# Mutating a nanobody against a DNA methyltransferase

Target, a DNA methyltransferase from the Terrabacteria group: MDRALAARMLEVVQDIPPGRVATYGDVAARAGSASPRFAGWVLAHLSDETTPWHRVIRADGRLVAALREEQSRRLRTEGVPVDDGRVDLAHYRLRE

Starting binder, a nanobody numbered sequentially along its chain: QVQLQESGGGLVQAGGSLRLSCAASGSIESIDFMGWYRQAPGKLRELVAAISSEGDAYYADSVKGRFTISRDNAKNTVYLQMNSLKAEDTAVYYCNAFIMDDEIWVDYWGQGTQVTVSS

Backbone model:
Amino acid sequence: MDRALAARMLEVVQDIPPGRVATYGDVAARAGSASPRFAGWVLAHLSDETTPWHRVIRADGRLVAALREEQSRRLRTEGVPVDDGRVDLAHYRLRE
Amino acid sequence: QVQLQESGGGLVQAGGSLRLSCAASGSIESIDFMGWYRQAPGKLRELVAAISSEGDAYYADSVKGRFTISRDNAKNTVYLQMNSLKAEDTAVYYCNAFIMDDEIWVDYWGQGTQVTVSS
């Protein structure tokens, strides 16, 4: 049951185009869940090398500290500026 | 810091049952997810099951229907009931705790407990 939800969350993440970001809440909502925490867990534990986890960030626009260096590098390569560990969600957040 | 202590491993015949426990201690505000991983010789460590603080459970396909994860938040303890055990379930089982806060996401690991299923 939760496995189907996890698969939908991973699909939502795969569909985020380069140059855009989503929040953990966005991933959850698009997958039909109210749990940003589960989306975070899914990305941390069920991602593989093809999963664009770097395109998912916190609701306040900040990157998770443990991921910041690698996530910043990947985002900048895709044309998403990262300034002091923060992305401008107003400009880069995935639309509905 | 979080410390995890597994118990309940051992030798069991195929078709049998075993119950693992893992208690968390230390500087604990809240543990968002607790779970179990396992590693057999010559294989990669794999997720077995995880459970949120709200009781939502996730299971690997290989154990679904045979294993049940549960959690006692008051005791910071996670349990794994393993039924219909198979030789393929032989592994070291590791307890995991995952804490999510605004700044860091961190996994904590136990030292592991051996489960051996004889046929």

All structures and binding changes here come from computed predictions of each variant's interface, not from measurements.

## Step 1: tyrosine 58 to serine, asparagine 96 to lysine, phenylalanine 98 to alanine

Q: Binder Tyr58 touches target Arg3, Ala6, Trp41 and Leu46, Phe98 touches target Trp41, Ala44 and His45, and Asn96 has no stable partner. What is the expected effect of these mutations?

A: They are expected to diminish binding greatly, so the starting design remains the baseline. No reliable complex emerges, plausibly because two rings around target Trp41 disappear.

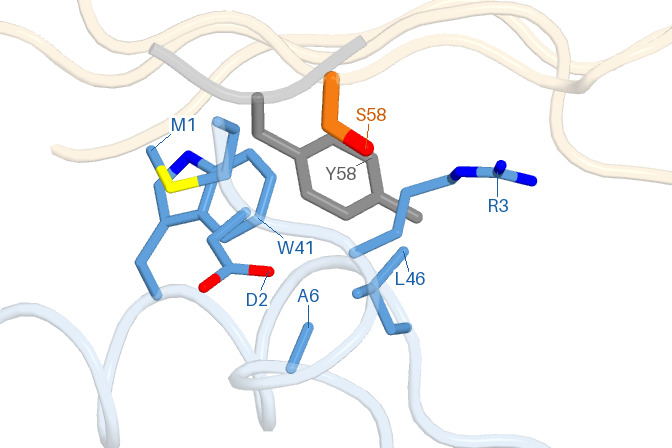
Tyrosine 58 (gray) to serine (orange), with target Met1, Arg3, Trp41 and Leu46 (blue). Throughout, dashed lines are the polar contacts of just the one model drawn; the description keeps to bonds found in a majority of the models.

## Step 2: tyrosine 58 to leucine, aspartate 107 to leucine

Q: Binder Tyr58 lies against target Arg3 and Trp41, and Asp107 hydrogen-bonds to target His45. Is the binder worse with leucine at both positions?

A: Yes, it is predicted to bind far worse, and the baseline stands. Its placement is uncertain, but leucine can supply neither the ring nor the side-chain hydrogen bond.

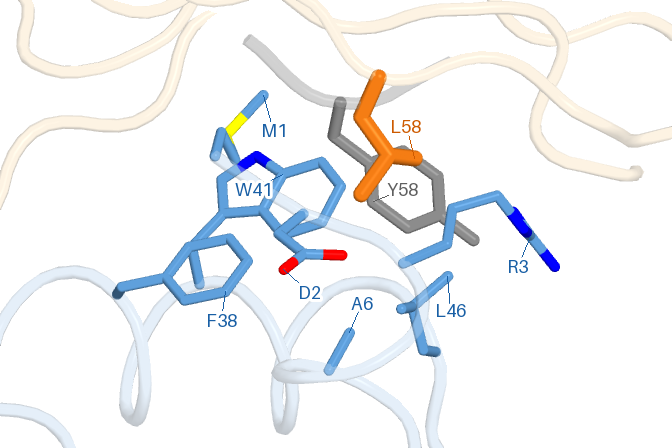
Tyrosine 58 to leucine, with target Arg3, Trp41 and Leu46.

## Step 3: glutamate 29 to serine, tryptophan 105 to phenylalanine, valine 106 to threonine

Q: Of these binder residues, only Trp105 has steady contacts, with target Tyr24, Gly40 and Val64. Would the swaps be an upgrade?

A: No, a predicted downgrade, and they are dropped. The smaller Phe105 loses target Val64, and binder Asp107 stops packing against target His45; either loss may contribute.

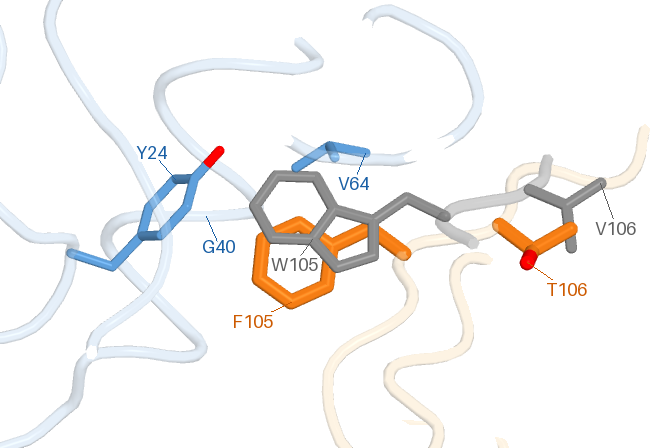
Tryptophan 105 to phenylalanine and valine 106 to threonine, with target Tyr24, Gly40 and Val64.

## Step 4: phenylalanine 33 to tyrosine, methionine 100 to glutamate, isoleucine 104 to aspartate

Q: Binder Phe33 meets target Arg37, Phe38 and Trp41, Met100 meets target Arg37 and Gly40, and Ile104 grazes target Val64. What's the likely effect?

A: A predicted gain in binding, making this the baseline. Tyr33 adds target Met1, while Glu100 only brushes Arg37. Asp104 forms a salt bridge with target Arg58 and a hydrogen bond to the Ala65 backbone. Binder Tyr37 and Ala57 gain hydrogen bonds to target His45 and Met1, respectively. These polar links may outweigh some packing lost elsewhere, though no mutation is tested alone.

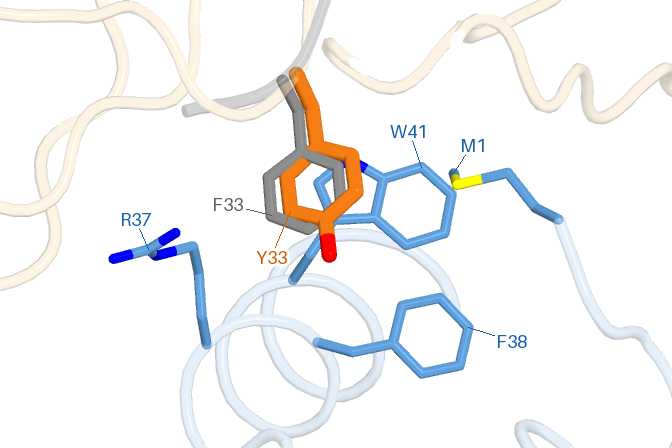
Phenylalanine 33 to tyrosine, with target Met1, Arg37, Phe38 and Trp41.

## Step 5: aspartate 32 to asparagine, tyrosine 33 to phenylalanine, aspartate 104 to asparagine

Q: Binder Asp32 and Asp104 pair with target Arg37 and Arg58, and Tyr33 sits against target Trp41 and its neighbors. How should binding respond?

A: It is expected to weaken, so the baseline holds. Phe33 keeps the ring's contacts and Asn104 shifts to target Ala65 and Ala66. Both salt bridges vanish, a probable cost despite a new one between binder Glu103 and target Arg62.

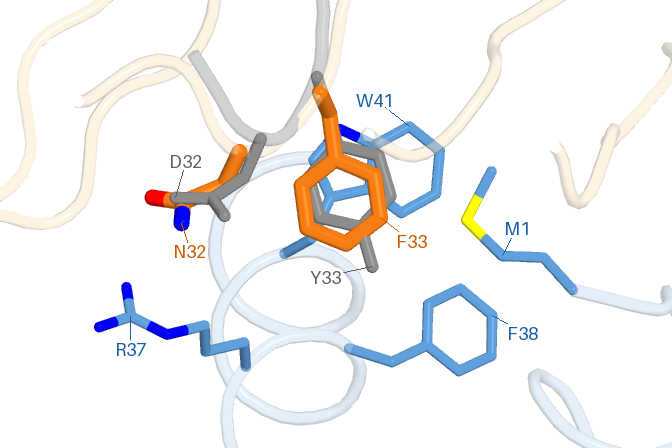
Tyrosine 33 to phenylalanine and aspartate 32 to asparagine, with target Arg37 and Trp41.

## Step 6: tyrosine 33 to tryptophan, aspartate 102 to leucine

Q: Binder Tyr33 nestles among target Met1, Arg37, Phe38 and Trp41, while Asp102 grazes target Arg58. Does this variant bind worse than the baseline?

A: Yes, far worse in the prediction, and it is discarded. No dependable structure results; tryptophan may be too bulky here.

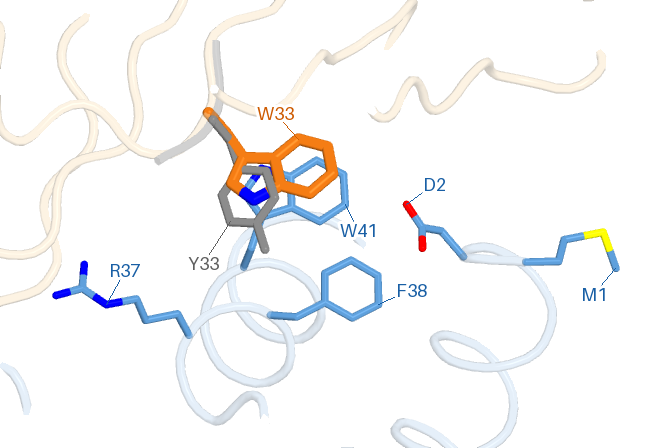
Tyrosine 33 to tryptophan, with target Met1, Arg37, Phe38 and Trp41.

## Step 7: aspartate 32 to glutamate, tyrosine 58 to asparagine

Q: Binder Asp32 pairs with target Arg37, and Tyr58 now covers target Met1, Arg3 and Leu46. Would swapping both be an upgrade?

A: No, a large computed downgrade, leaving the baseline unchanged. The complex is unresolved, but small, polar asparagine probably cannot replace the ring's broad surface.

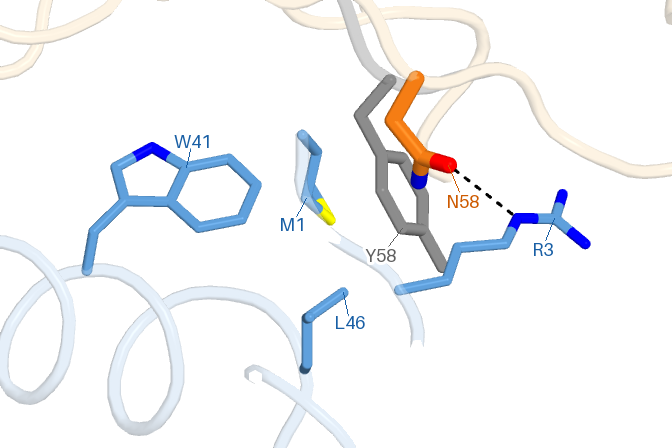
Tyrosine 58 to asparagine, with target Met1, Arg3, Trp41 and Leu46.

## Step 8: alanine 50 to leucine, tyrosine 58 to valine, aspartate 104 to glutamate

Q: Binder Ala50 touches target Trp41, Tyr58 covers target Met1, Arg3 and Leu46, and Asp104 pairs with target Arg58. What is likely to happen?

A: A large loss in predicted binding, so nothing carries forward. Without a trustworthy complex, the missing ring at 58 is only one suspect.

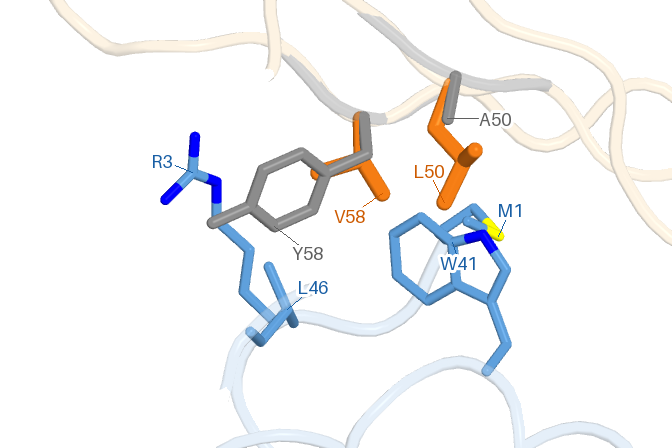
Tyrosine 58 to valine and alanine 50 to leucine, overlaid on the earlier pose beside target Arg3 and Trp41.

## Step 9: aspartate 102 to asparagine, aspartate 107 to tyrosine

Q: Binder Asp102 brushes target Arg58, and Asp107 hydrogen-bonds to target His45. What effect is expected?

A: Binding is expected to fall sharply, and the baseline stays. The binder finds no convincing position, perhaps because bulky tyrosine cannot reproduce aspartate's short link to the histidine.

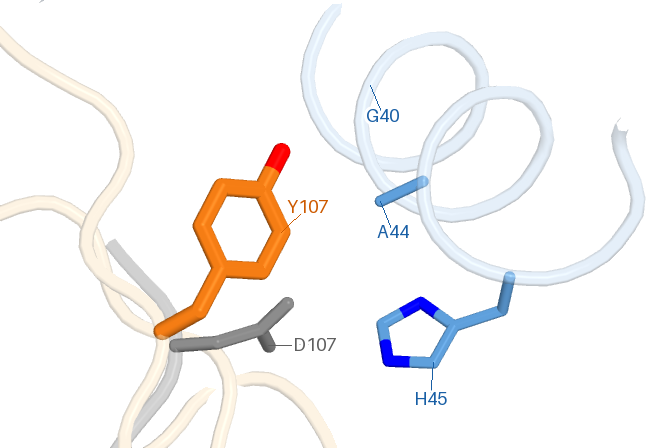
Aspartate 107 to tyrosine, with target Gly40, Ala44 and His45.

## Step 10: alanine 50 to threonine, tryptophan 105 to aspartate

Q: Binder Ala50 rests on target Trp41, and Trp105 on target Val64. Is the binder worse after these mutations?

A: Yes, modelled binding is far worse, and both are dropped. The arrangement is uncertain, but polar groups may suit these hydrophobic contacts poorly.

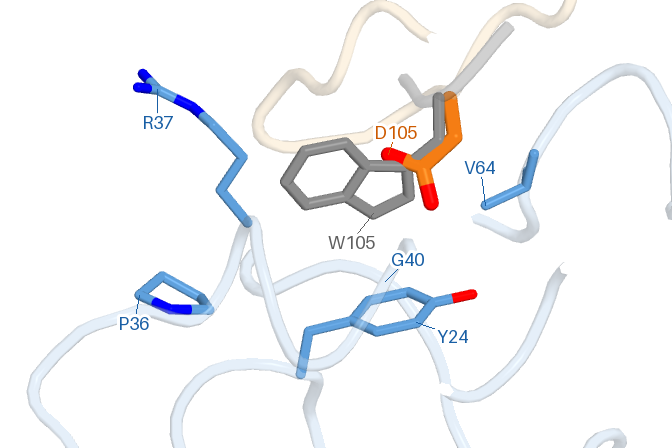
Tryptophan 105 to aspartate, overlaid on the earlier pose beside target Tyr24, Gly40 and Val64.

## Step 11: serine 52 to tryptophan, aspartate 56 to arginine, aspartate 107 to glutamine

Q: Binder Ser52 grazes target Met1, Asp56 leans on it, and Asp107 bonds to target His45. Would these replacements be an upgrade?

A: No, a steep predicted downgrade, and the baseline remains. With no credible complex, crowding near target Met1 and a disturbed His45 bond are both possible.

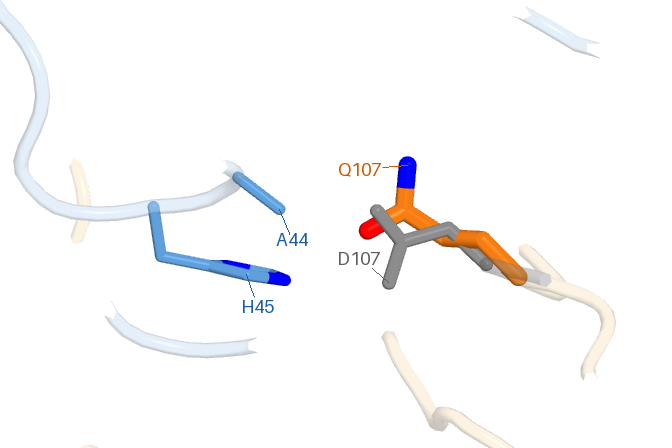
Aspartate 107 to glutamine, overlaid on the earlier pose beside target Ala44 and His45.

## Step 12: alanine 57 to threonine, phenylalanine 98 to histidine, tryptophan 105 to phenylalanine

Q: Binder Ala57 shares a backbone hydrogen bond with target Met1, Phe98 covers target Gly40, Trp41 and His45, and Trp105 meets target Val64. What's the likely effect?

A: A large computed loss, so the variant is set aside. Thr57 keeps the bond, His98 loses target Gly40 but hydrogen-bonds to His45, and Phe105 only skims target Tyr24 and Val64. Thinner hydrophobic packing may be responsible.

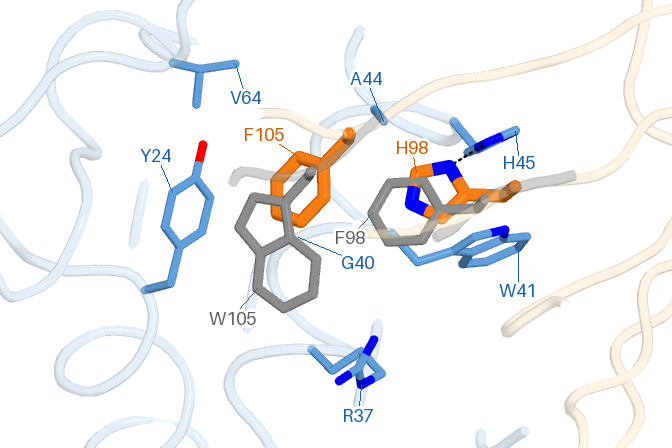
Tryptophan 105 to phenylalanine and phenylalanine 98 to histidine, with target Tyr24, Trp41, His45 and Val64.

## Step 13: serine 53 to aspartate, tryptophan 105 to phenylalanine

Q: Binder Ser53 lacks a steady partner, and Trp105 touches target Val64. What is the expected effect on binding?

A: The pair is expected to enhance it and joins the baseline. Asp53 forms a salt bridge with target Arg37, Phe105 settles against target Tyr24, Arg37 and Gly40, and binder Tyr58 regains target Trp41. Since Phe105 also appears in two losing variants, the added charge or the combination probably matters.

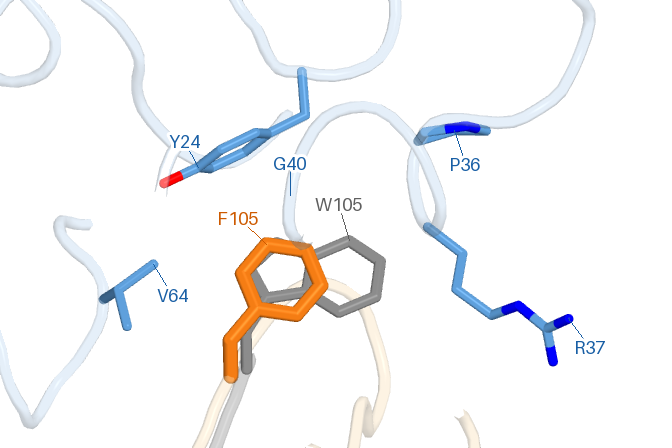
Tryptophan 105 to phenylalanine, with target Tyr24, Arg37 and Gly40.

## Step 14: serine 52 to glutamate, aspartate 56 to phenylalanine

Q: Binder Ser52 skims target Met1 and Arg37, and Asp56 rests on that methionine. Is this variant a worse binder?

A: Yes, it is predicted to be far worse and is not kept. Glu52 pairs with target Arg37 and Phe56 contacts target Met1, but binder Ala57 loses its backbone bond there, possibly the greater cost.

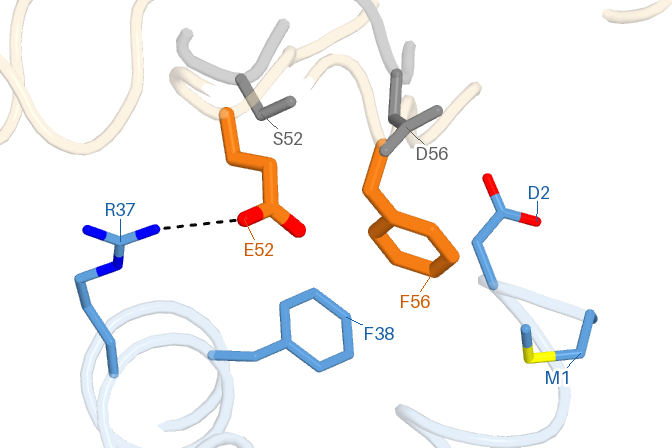
Aspartate 56 to phenylalanine and serine 52 to glutamate, with target Met1 and Arg37.

## Step 15: aspartate 32 to threonine, phenylalanine 98 to leucine, aspartate 104 to glutamate

Q: Binder Asp32 and Asp104 pair with target Arg37 and Arg58, while Phe98 covers target Gly40, Trp41 and His45. Would changing all three be an upgrade?

A: No, a large modelled downgrade, and the baseline holds. No reliable structure separates the effects of a lost charge, a lost ring and a longer acid.

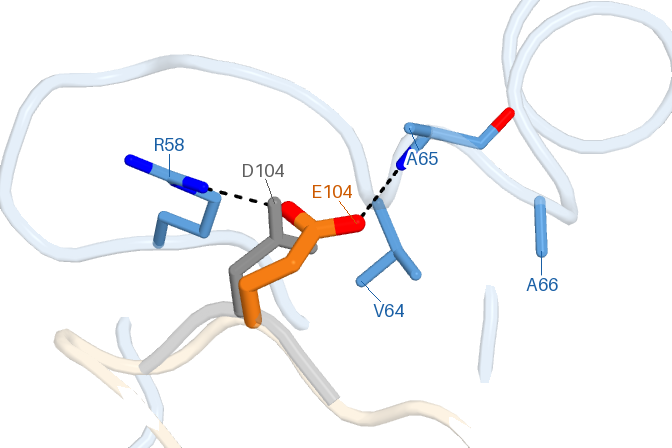
Aspartate 104 to glutamate, with target Arg58, Val64 and Ala65.

## Step 16: tyrosine 33 to phenylalanine, aspartate 56 to asparagine

Q: Both binder residues touch target Met1, and Tyr33 also meets target Arg37, Phe38 and Trp41. What result is likely?

A: A loss in predicted binding, so neither is adopted. A hydroxyl and a charge disappear, but the contacts are unchanged and do not explain the result.

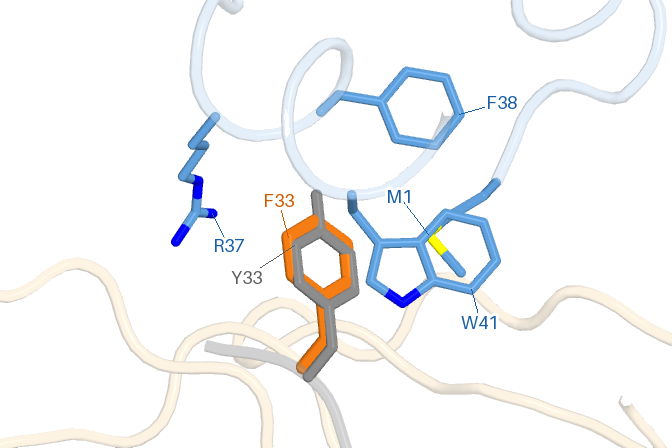
Tyrosine 33 to phenylalanine, with target Met1, Arg37, Phe38 and Trp41.

## Step 17: aspartate 56 to serine, alanine 57 to threonine, valine 106 to threonine

Q: Binder Asp56 and the Ala57 backbone engage target Met1, while Val106 has no lasting contact. What should we expect?

A: Binding is expected to improve, and this becomes the baseline. Ser56 adds a hydrogen bond to the backbone of target Met1, Thr57 preserves the existing one, and Thr106 stays unengaged. The extra bond may help secure the target's N-terminus, though its contribution is not isolated.

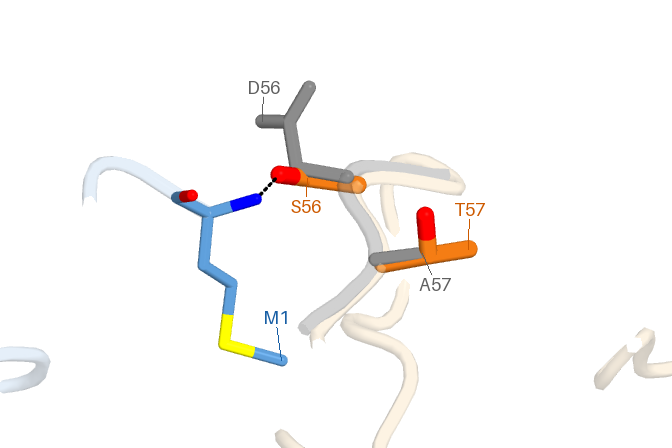
Aspartate 56 to serine and alanine 57 to threonine, with target Met1.

## Step 18: aspartate 32 to tyrosine, tyrosine 59 to tryptophan, phenylalanine 98 to isoleucine

Q: Binder Asp32 pairs with target Arg37, Tyr59 bonds through its backbone to target Arg3, and Phe98 spans target Gly40, Trp41, Ala44 and His45. Does binding worsen?

A: Yes, greatly in the prediction, so the baseline stands. The binder's position is unclear; losing a salt bridge and a flat ring is a plausible cause.

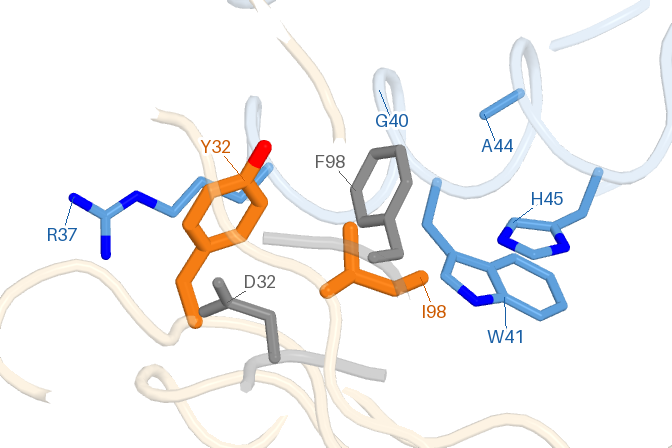
Phenylalanine 98 to isoleucine and aspartate 32 to tyrosine, with target Arg37, Trp41 and His45.

## Step 19: alanine 50 to isoleucine, tyrosine 58 to leucine

Q: Both binder residues touch target Trp41, and Tyr58 also reaches target Met1, Arg3 and Leu46. Would these swaps be an upgrade?

A: No, a predicted downgrade, and they are dropped. Ile50 adds target Met1, but Leu58 touches only target Asp2 and Arg3. Binder Thr57 loses its bond to target Met1, and Asp61 its salt bridge to target Arg3, suggesting a loosened N-terminus.

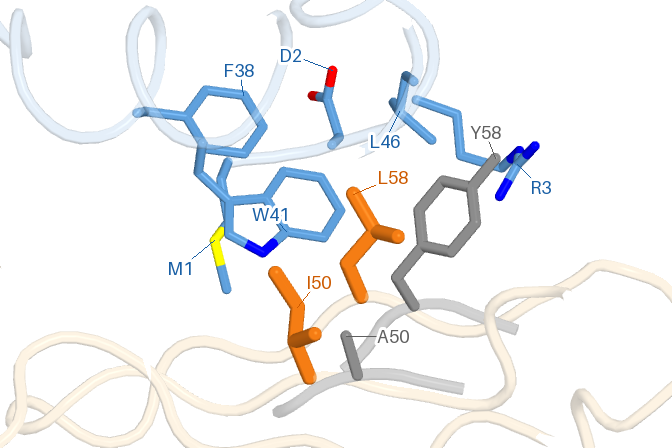
Tyrosine 58 to leucine and alanine 50 to isoleucine, with target Met1, Arg3 and Trp41.

## What this target wants from a binder

The best design, from step 17, is predicted to bind far better than the start: QVQLQESGGGLVQAGGSLRLSCAASGSIESIDYMGWYRQAPGKLRELVAAISDEGSTYYADSVKGRFTISRDNAKNTVYLQMNSLKAEDTAVYYCNAFIEDDEDFTDYWGQGTQVTVSS

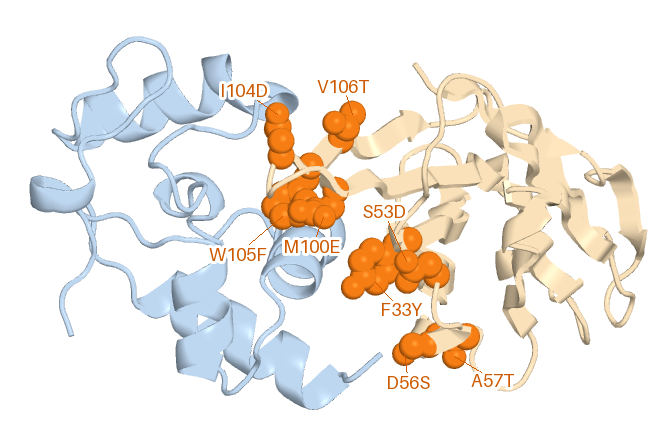
The final complex, with the target pale blue, the binder pale orange and mutated side chains as orange spheres.

The predictions favor aromatic binder residues along the target helix bearing Arg37, Gly40, Trp41 and His45: Tyr33, Tyr58, Phe98 and Phe105, with small Ala50 beside them.

Around that core, they favor acids facing arginines. Binder Asp32 and Asp53 pair with target Arg37, Asp104 with target Arg58, and Asp61 with target Arg3. Hydrogen bonds complete the interface, from binder Tyr37 and Asp107 to target His45, and from binder Ser56 and the Thr57 backbone to target Met1.

The predictions disfavor replacing binder Tyr58, Phe98, Asp32, Asp104 or Asp107, enlarging Ala50, or adding bulk at 52 and 56. Every step combines mutations, so these preferences are inferences, best supported where losses recur, as at 58 and 98.